# Reading a binder against neprosin, change by change

Look first at a phenylalanine on one of the target's loops, where side chains from the starting binder's helices gather around its ring. The target is a neprosin PEP catalytic domain-containing protein from Paniceae, and the binder is a 72-residue minibinder.

Target sequence: MVILQIAAAYAAGGPYHGASAAIPIWKVHVEPNEFSKNYLLIASPHERRFVPIKGKRPPDILNQIAVGMANDGGDKSHCLNHECGFIQTNNQFALGTAFSNESRAGGELDFVKVSLYRQTGPAVWWLSINDVAIGYFNSGMFAVPFVESFYHEMGGRVLNSMPGGKHTSTQMGSGMFPSAGLRNAASIVGYLAFNNNGGDLVDDPVNIIATSPKCYDAKDFGRDLNYPGIDVAYGGPGGPECDR

Starting binder: MKLKKDSQRLFTLMFGFSDDPDDKVNMLLILLARNRSYFPSEEEYQRVKQRVIEAVERGASFEEIEDIVYER

Predicted starting complex, target first:
Amino acid sequence: MVILQIAAAYAAGGPYHGASAAIPIWKVHVEPNEFSKNYLLIASPHERRFVPIKGKRPPDILNQIAVGMANDGGDKSHCLNHECGFIQTNNQFALGTAFSNESRAGGELDFVKVSLYRQTGPAVWWLSINDVAIGYFNSGMFAVPFVESFYHEMGGRVLNSMPGGKHTSTQMGSGMFPSAGLRNAASIVGYLAFNNNGGDLVDDPVNIIATSPKCYDAKDFGRDLNYPGIDVAYGGPGGPECDR
Amino acid sequence: MKLKKDSQRLFTLMFGFSDDPDDKVNMLLILLARNRSYFPSEEEYQRVKQRVIEAVERGASFEEIEDIVYER
């Protein structure tokens, strides 16, 4: 069995009509049959207020859309791109195509701006890449209506096989911890949500989640003085230091 | 098209919960981490998390793992 590790920020609030952020482009080491992803995720509400009460179970259905940059060998447990009923309306960006540019620590940083936004009529979720509408998701693919988002998450996800309970050498983000700062660690830049009132952009407070902070961590850097939205750094090196 | 092991690719994913036991377990681990503050202490959170990981490694069923999380 493989273990999903995350280090991210999340906003739980809303109702929202989507979110936008700049997703970093980093080349990192990934072990065979594992993955490392940088992402923005939106989700609808459900009974997600976890209280460890015997007999209470989480709901089986959670409407989510994630978009980002993946360094992977595939994700067999979830539909991907057009398998998710994505209807492409613009060919300017091709989902699943490898990028040739990458960020360097202490050098140039590369990003792709993404936006997930729900129109009021027709009520579907649109994907934009670098401010260009690429297409939308078929609403029939959701088990329950996905009308508004109430939860947003942004950061890194790693599938780490953890043989014997030990982390492999799979890296998250840039391979550096957020303590290395926004120019060296991977960063989601300019996170904003669309509120449900005219689509105004808001920067509601975020919280940090890290499933294995000794291996992969996240840090809220707050608002940048030069750009609207919230910046979040995240990542880590993997390897034997994770398990001390 | 062959994919390089370490190439960065633009992706989207769409989620509902799958019937795959591994996805269900990973969702439980994420829910534990998100709700860390509802535990009486960090030590209690880490104990429950470690019990889940150990159960996963020995091939326990999803029902057994779920019972660890909702133990009271």

That ring is the target's Phe50. Elsewhere, a binder strand pairs with the target's backbone between Gln64 and Ala70. All structures and outcomes here come from computation, not experiment. We compare each trial with the best design so far, which we call the reference.

## Trial 1: T12V

On the strand, T12V in the binder is predicted to leave binding about as it is. Valine loses threonine's side-chain hydrogen bond to the target's Asn81, but keeps the backbone bonds and the packing against target Leu95 and Phe137. The hydroxyl seems dispensable, though the reference stays.

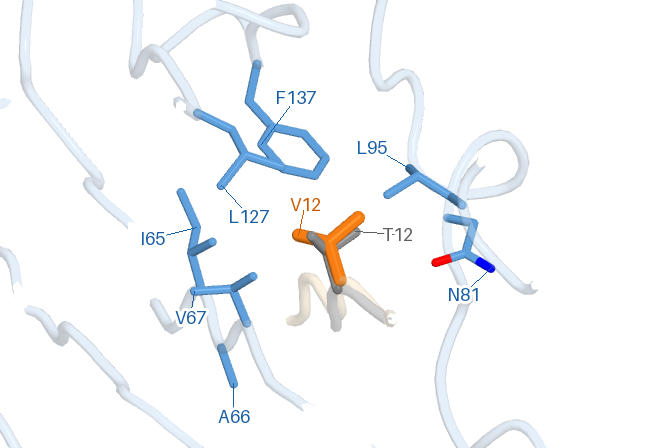
T12V near target Asn81, Leu95 and Phe137, with the old side chain gray, the new one orange and target residues blue. Each close-up shows one of several predicted models, with close polar atoms joined by dashes; a bond that most other predictions lack is treated as absent in the text.

## Trial 2: L31F

If we introduce L31F, what we see is steady predicted binding. This leucine in the first helix has no lasting target contact, whereas phenylalanine reaches the target's Glu47, Phe50, Pro58 and Ile61. Binder Tyr38 meanwhile slips off Phe50, which may offset the gain. We keep leucine.

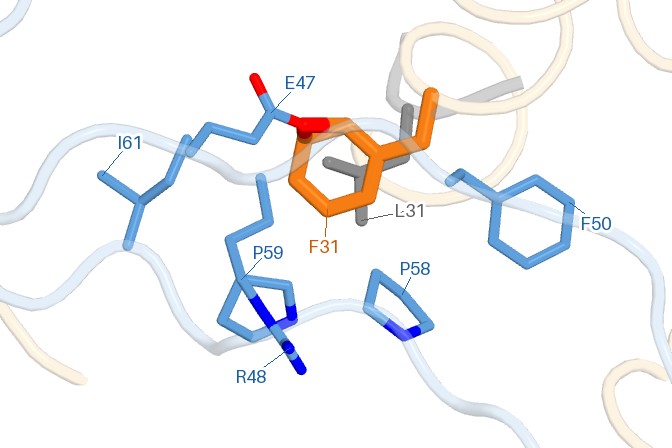
L31F with target Glu47, Phe50, Pro58 and Ile61.

## Trial 3: F15L+R34D

Predicted binding after F15L+R34D: reduced, with no reliable placement of the binder. In the reference, the strand's Phe15 rests on target Gln64 and His78, while Arg34 in the first helix hydrogen-bonds to target Tyr151 and pairs with target Glu153. Aspartate could repel that glutamate, but we cannot separate the two changes.

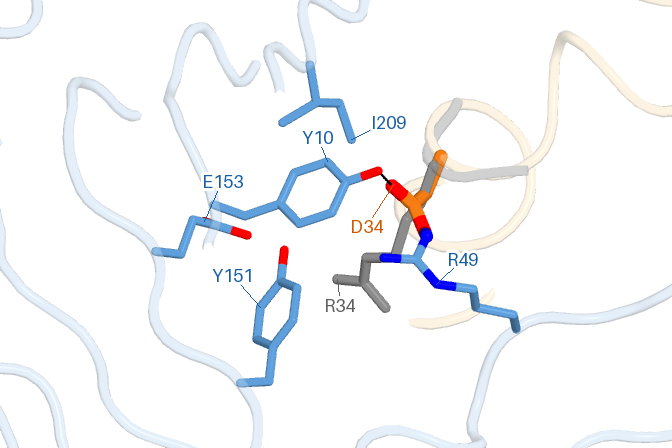
R34D with target Tyr10, Tyr151, Glu153 and Ile209.

## Trial 4: K5W+F15M

In the opening loop and strand, K5W+F15M is expected to leave binding roughly unchanged. Tryptophan, like lysine, only grazes the target's His29 and Val30. Methionine gives up target His78 but keeps the packing and backbone bond with target Gln64, so position 15 apparently needs no ring. Neither change is kept.

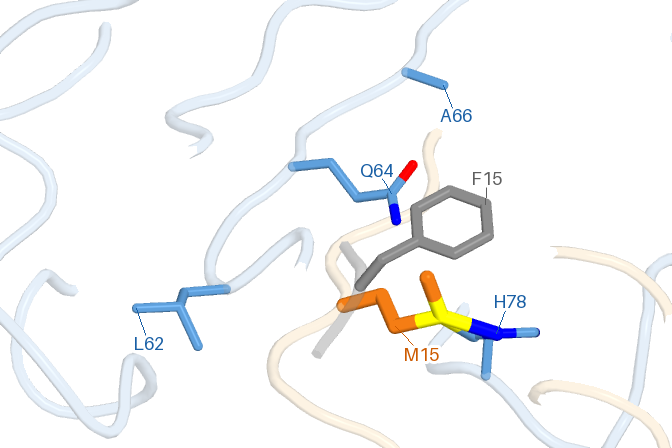
F15M with target Leu62, Gln64, Ala66 and His78.

## Trial 5: N26F+R34W

Introduce N26F+R34W, and we see looser predicted binding, without a dependable pose. Both sit in the first helix, where Asn26 hydrogen-bonds to the backbone of target Val2 and Leu4. Phenylalanine's side chain cannot do that, and tryptophan cannot replace Arg34's salt bridge. Either loss could matter.

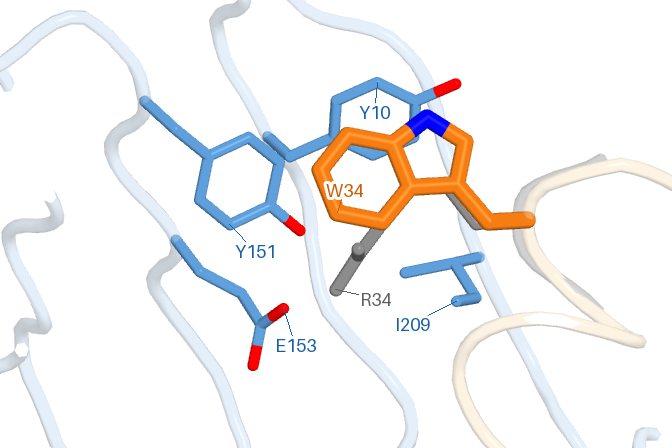
R34W laid onto the earlier pose, with target Tyr10, Tyr151, Glu153 and Ile209.

## Trial 6: L13Q+M14P+F15Q+L32A

Predicted binding after L13Q+M14P+F15Q+L32A: improved. On the strand, Leu13 leans on the target's His78; glutamine instead hydrogen-bonds to target Lys37 and the backbone of Cys79, and packs against Leu80. Pro14 keeps methionine's contacts with target Cys84, Phe137 and Phe142, losing Met141. Gln15 retains only the backbone bond to target Gln64, and Ala32 in the first helix lets go of target Phe50.

The pose shifts, and the binder's opening loop gains backbone bonds to target Val28 and His29. The new polar contacts plausibly help, but credit belongs to the whole set, which becomes the reference.

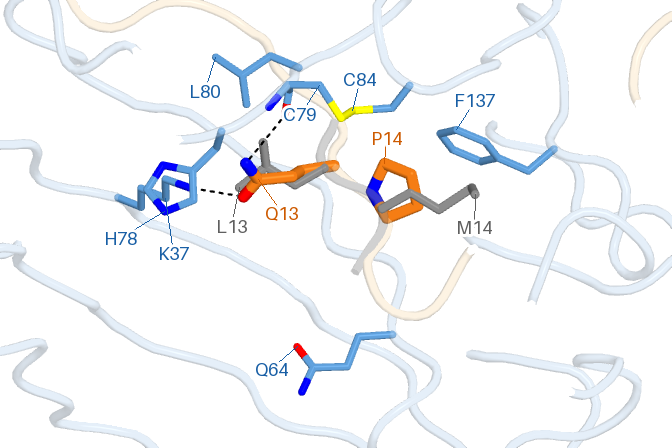
L13Q and M14P with target Lys37, Cys79, Leu80, Cys84 and Phe137.

## Trial 7: Q8N+L10W+F11L+F17V

In and around the strand, Q8N+L10W+F11L+F17V is predicted to weaken binding greatly. No trustworthy pose emerges. In the reference, Gln8 hydrogen-bonds to target Ser36 and Asn38, Leu10 nestles against target Met69, Leu95 and Ile129, Phe11 covers target Ala66 through Ala70, and Phe17 meets target Met141 and Phe142. Enlarging Leu10 while shrinking the others probably spoils the fit.

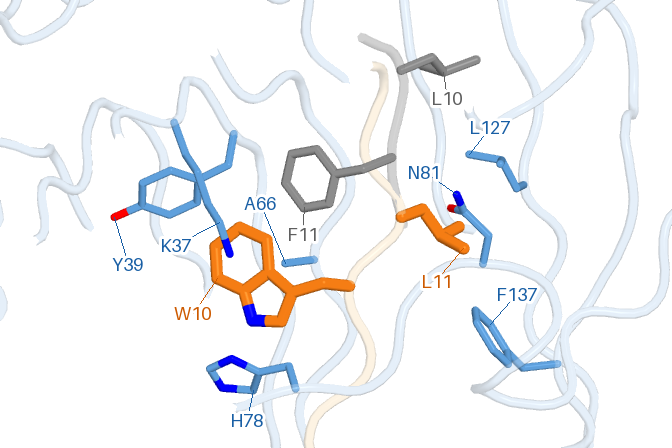
F11L and L10W with target Lys37, Tyr39, Ala66, Leu127 and Phe137.

## Trial 8: K4T+S7Y+L10R+Q13I

With K4T+S7Y+L10R+Q13I, we see far looser predicted binding and an uncertain pose. In the loop, Lys4 binds target His29 through its backbone, and Ser7 hardly touches the target. The strand changes are likelier suspects: arginine brings charge to Leu10's hydrophobic site, and isoleucine cannot make Gln13's side-chain hydrogen bonds.

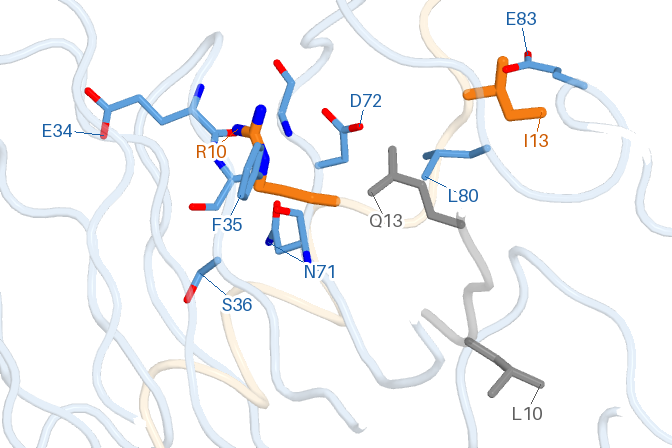
L10R and Q13I laid onto the earlier pose, with target Phe35, Ser36, Asn71, Leu80 and Glu83.

## Trial 9: Q13N+I30M

Predicted binding after Q13N+I30M: sharply reduced, and the binder cannot be placed reliably. Asparagine is a carbon shorter than glutamine, perhaps too short to bridge the target's Lys37 and Cys79. Ile30, in the first helix, has no stable target contact in this reference, but its replacement may also contribute.

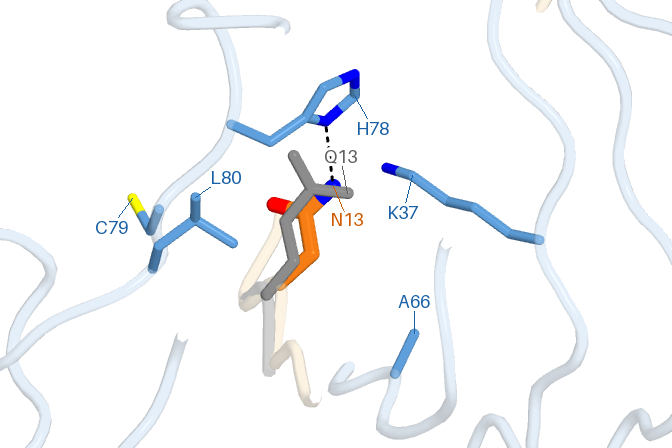
Q13N with target Lys37, His78, Cys79 and Leu80.

## Trial 10: R9L+K24I

Spanning strand and first helix, R9L+K24I is expected to weaken binding severely, leaving the pose unresolved. Arg9 hydrogen-bonds to the backbone of target Gly96 and lies along Thr97, while Lys24 holds no target residue. Leucine lacks arginine's side-chain donors, a possible cause, though both changes also remove positive charge.

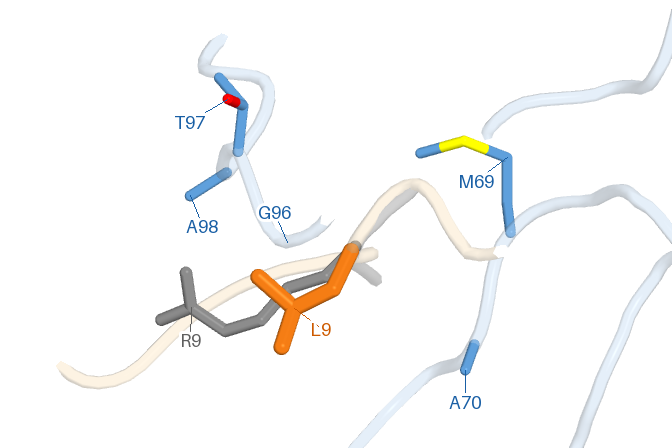
R9L with target Ala70, Gly96, Thr97 and Ala98.

## Trial 11: F11H

If we introduce F11H, we see much looser predicted binding and no credible pose. This time one change is responsible. Phe11 spreads over the target's Lys37 and its strand from Ala66 to Ala70, where small side chains leave room. Histidine's smaller, more polar ring presumably covers that surface poorly.

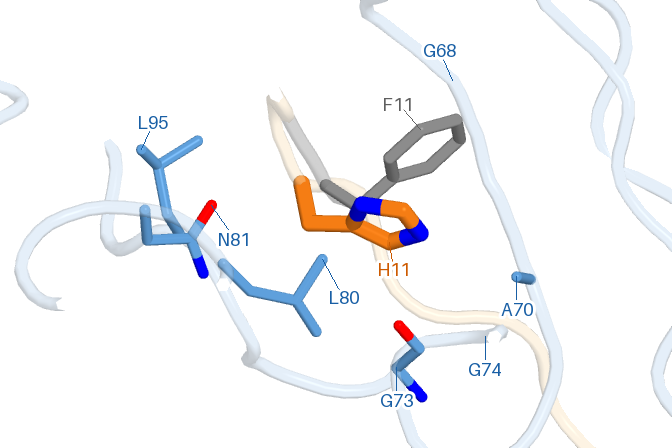
F11H with target Gly68, Ala70, Leu80 and Asn81.

## Trial 12: S7Y+R9K+P14M+R34T

Predicted binding after S7Y+R9K+P14M+R34T: reduced, with the placement in doubt. Ser7 and Arg34 contribute little contact in this reference. Lysine may not reproduce Arg9's bond to target Gly96, and methionine, although present at the start, may suit the shifted strand less than proline does near target Phe137. The contacts do not single out a cause.

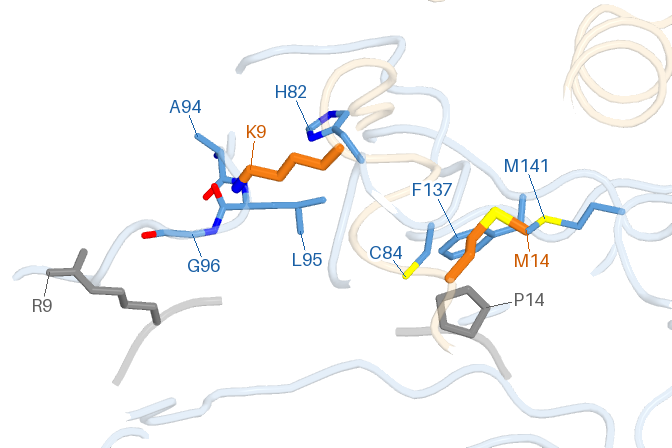
P14M and R9K laid onto the earlier pose, with target Cys84, Gly96, Phe137 and Met141.

## Trial 13: L3T+L10F

In the loop and strand, L3T+L10F is predicted to weaken binding drastically. The pose is unreliable. Leu3 touches target His29 and Ser169, and threonine offers less hydrophobic surface. Phenylalanine may crowd Leu10's site among target Met69, Leu95 and Ile129, as tryptophan and arginine may, though each comes with other changes.

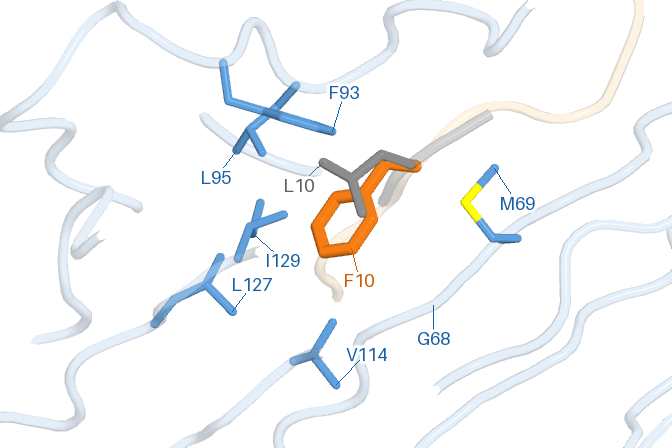
L10F with target Met69, Leu95, Leu127 and Ile129.

## Trial 14: N35Y

Introduce N35Y, and we see far tighter predicted binding. In the reference, this first-helix asparagine has no persistent target contact. Tyrosine packs against the target's Phe50, Val51 and Pro52 and hydrogen-bonds to Phe50's backbone, likely anchoring the helix to that loop. The pose shifts again: binder Asp23 gains a hydrogen bond to target His78, while binder Phe17 leaves target Cys79 and Cys84. This becomes the reference.

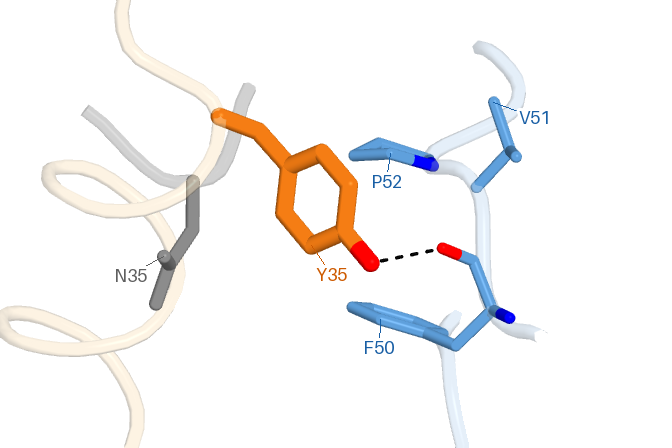
N35Y with target Phe50, Val51 and Pro52, the old binder laid onto the new pose.

## Trial 15: S7K+F17P

Predicted binding after S7K+F17P: improved. In the loops flanking the strand, Lys7 packs against target Lys27 and Ala98, which serine only brushes. Pro17 exchanges phenylalanine's backbone bond with target Leu62 for packing against it. Lysine's reach or proline's rigidity could help, and we carry both forward.

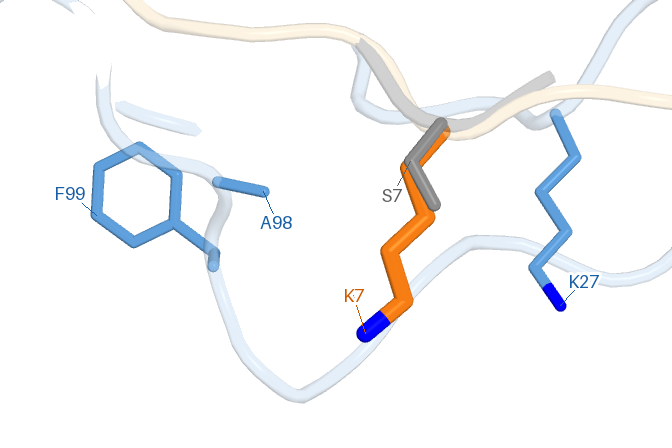
S7K with target Lys27, Ala98 and Phe99.

## Trial 16: F11Y

On the strand, F11Y is predicted to leave binding about as it is. Tyrosine keeps the backbone bond to target Gly68 and most of the packing, losing target Ala66. Its hydroxyl finds no target partner. Set beside histidine, this suggests that the six-membered ring is what matters. Phenylalanine stays.

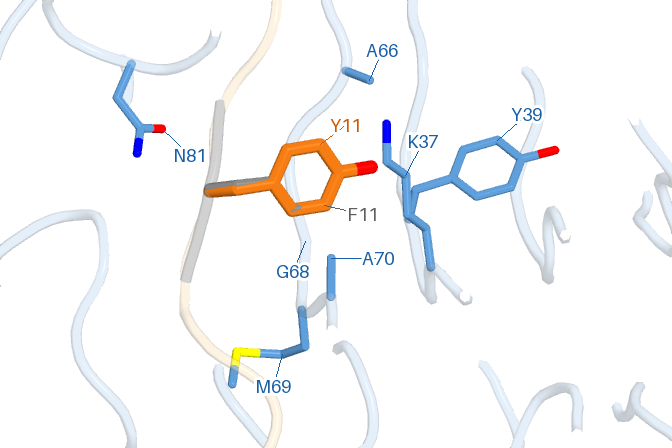
F11Y with target Lys37, Ala66, Gly68, Met69 and Ala70.

## What this target wants

The best design comes from trial 15 and carries S7K+L13Q+M14P+F15Q+F17P+L32A+N35Y. Its modelled interface is confident, and its predicted binding is far better than the start's.

Final binder: MKLKKDKQRLFTQPQGPSDDPDDKVNMLLILAARYRSYFPSEEEYQRVKQRVIEAVERGASFEEIEDIVYER

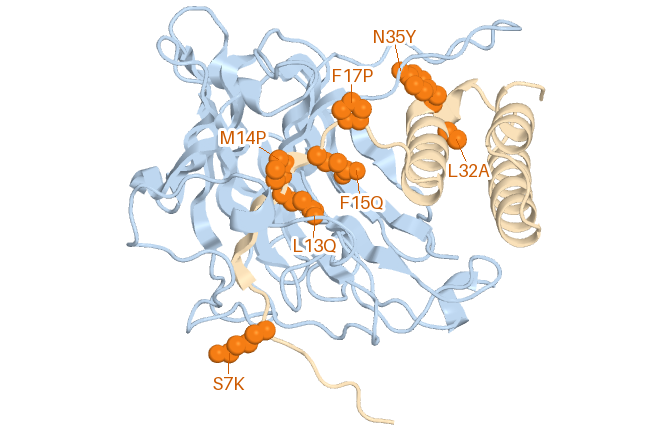
The final complex, target pale blue and binder pale orange, with side chains that differ from the start as orange spheres.

The predictions favor a binder strand paired with the target's backbone and a helix anchored at target Phe50. The clearest preferences, from single changes, are tyrosine at binder position 35 and phenylalanine or tyrosine at 11. Position 12 accepts threonine or valine, and 15 tolerates several side chains that keep its backbone bond.

On evidence from combined changes, they also favor arginine at 9 for target Gly96, leucine at 10 for the hydrophobic site, and glutamine at 13 to bridge target Lys37 and Cys79. Prolines at 14 and 17 and lysine at 7 belong to favored combinations.

They argue against histidine at 11 and, less directly, against bulk or charge at 10, shortening Gln13, or replacing Arg9 or Arg34. Extra contact alone, as with phenylalanine at 31, need not bring a predicted gain.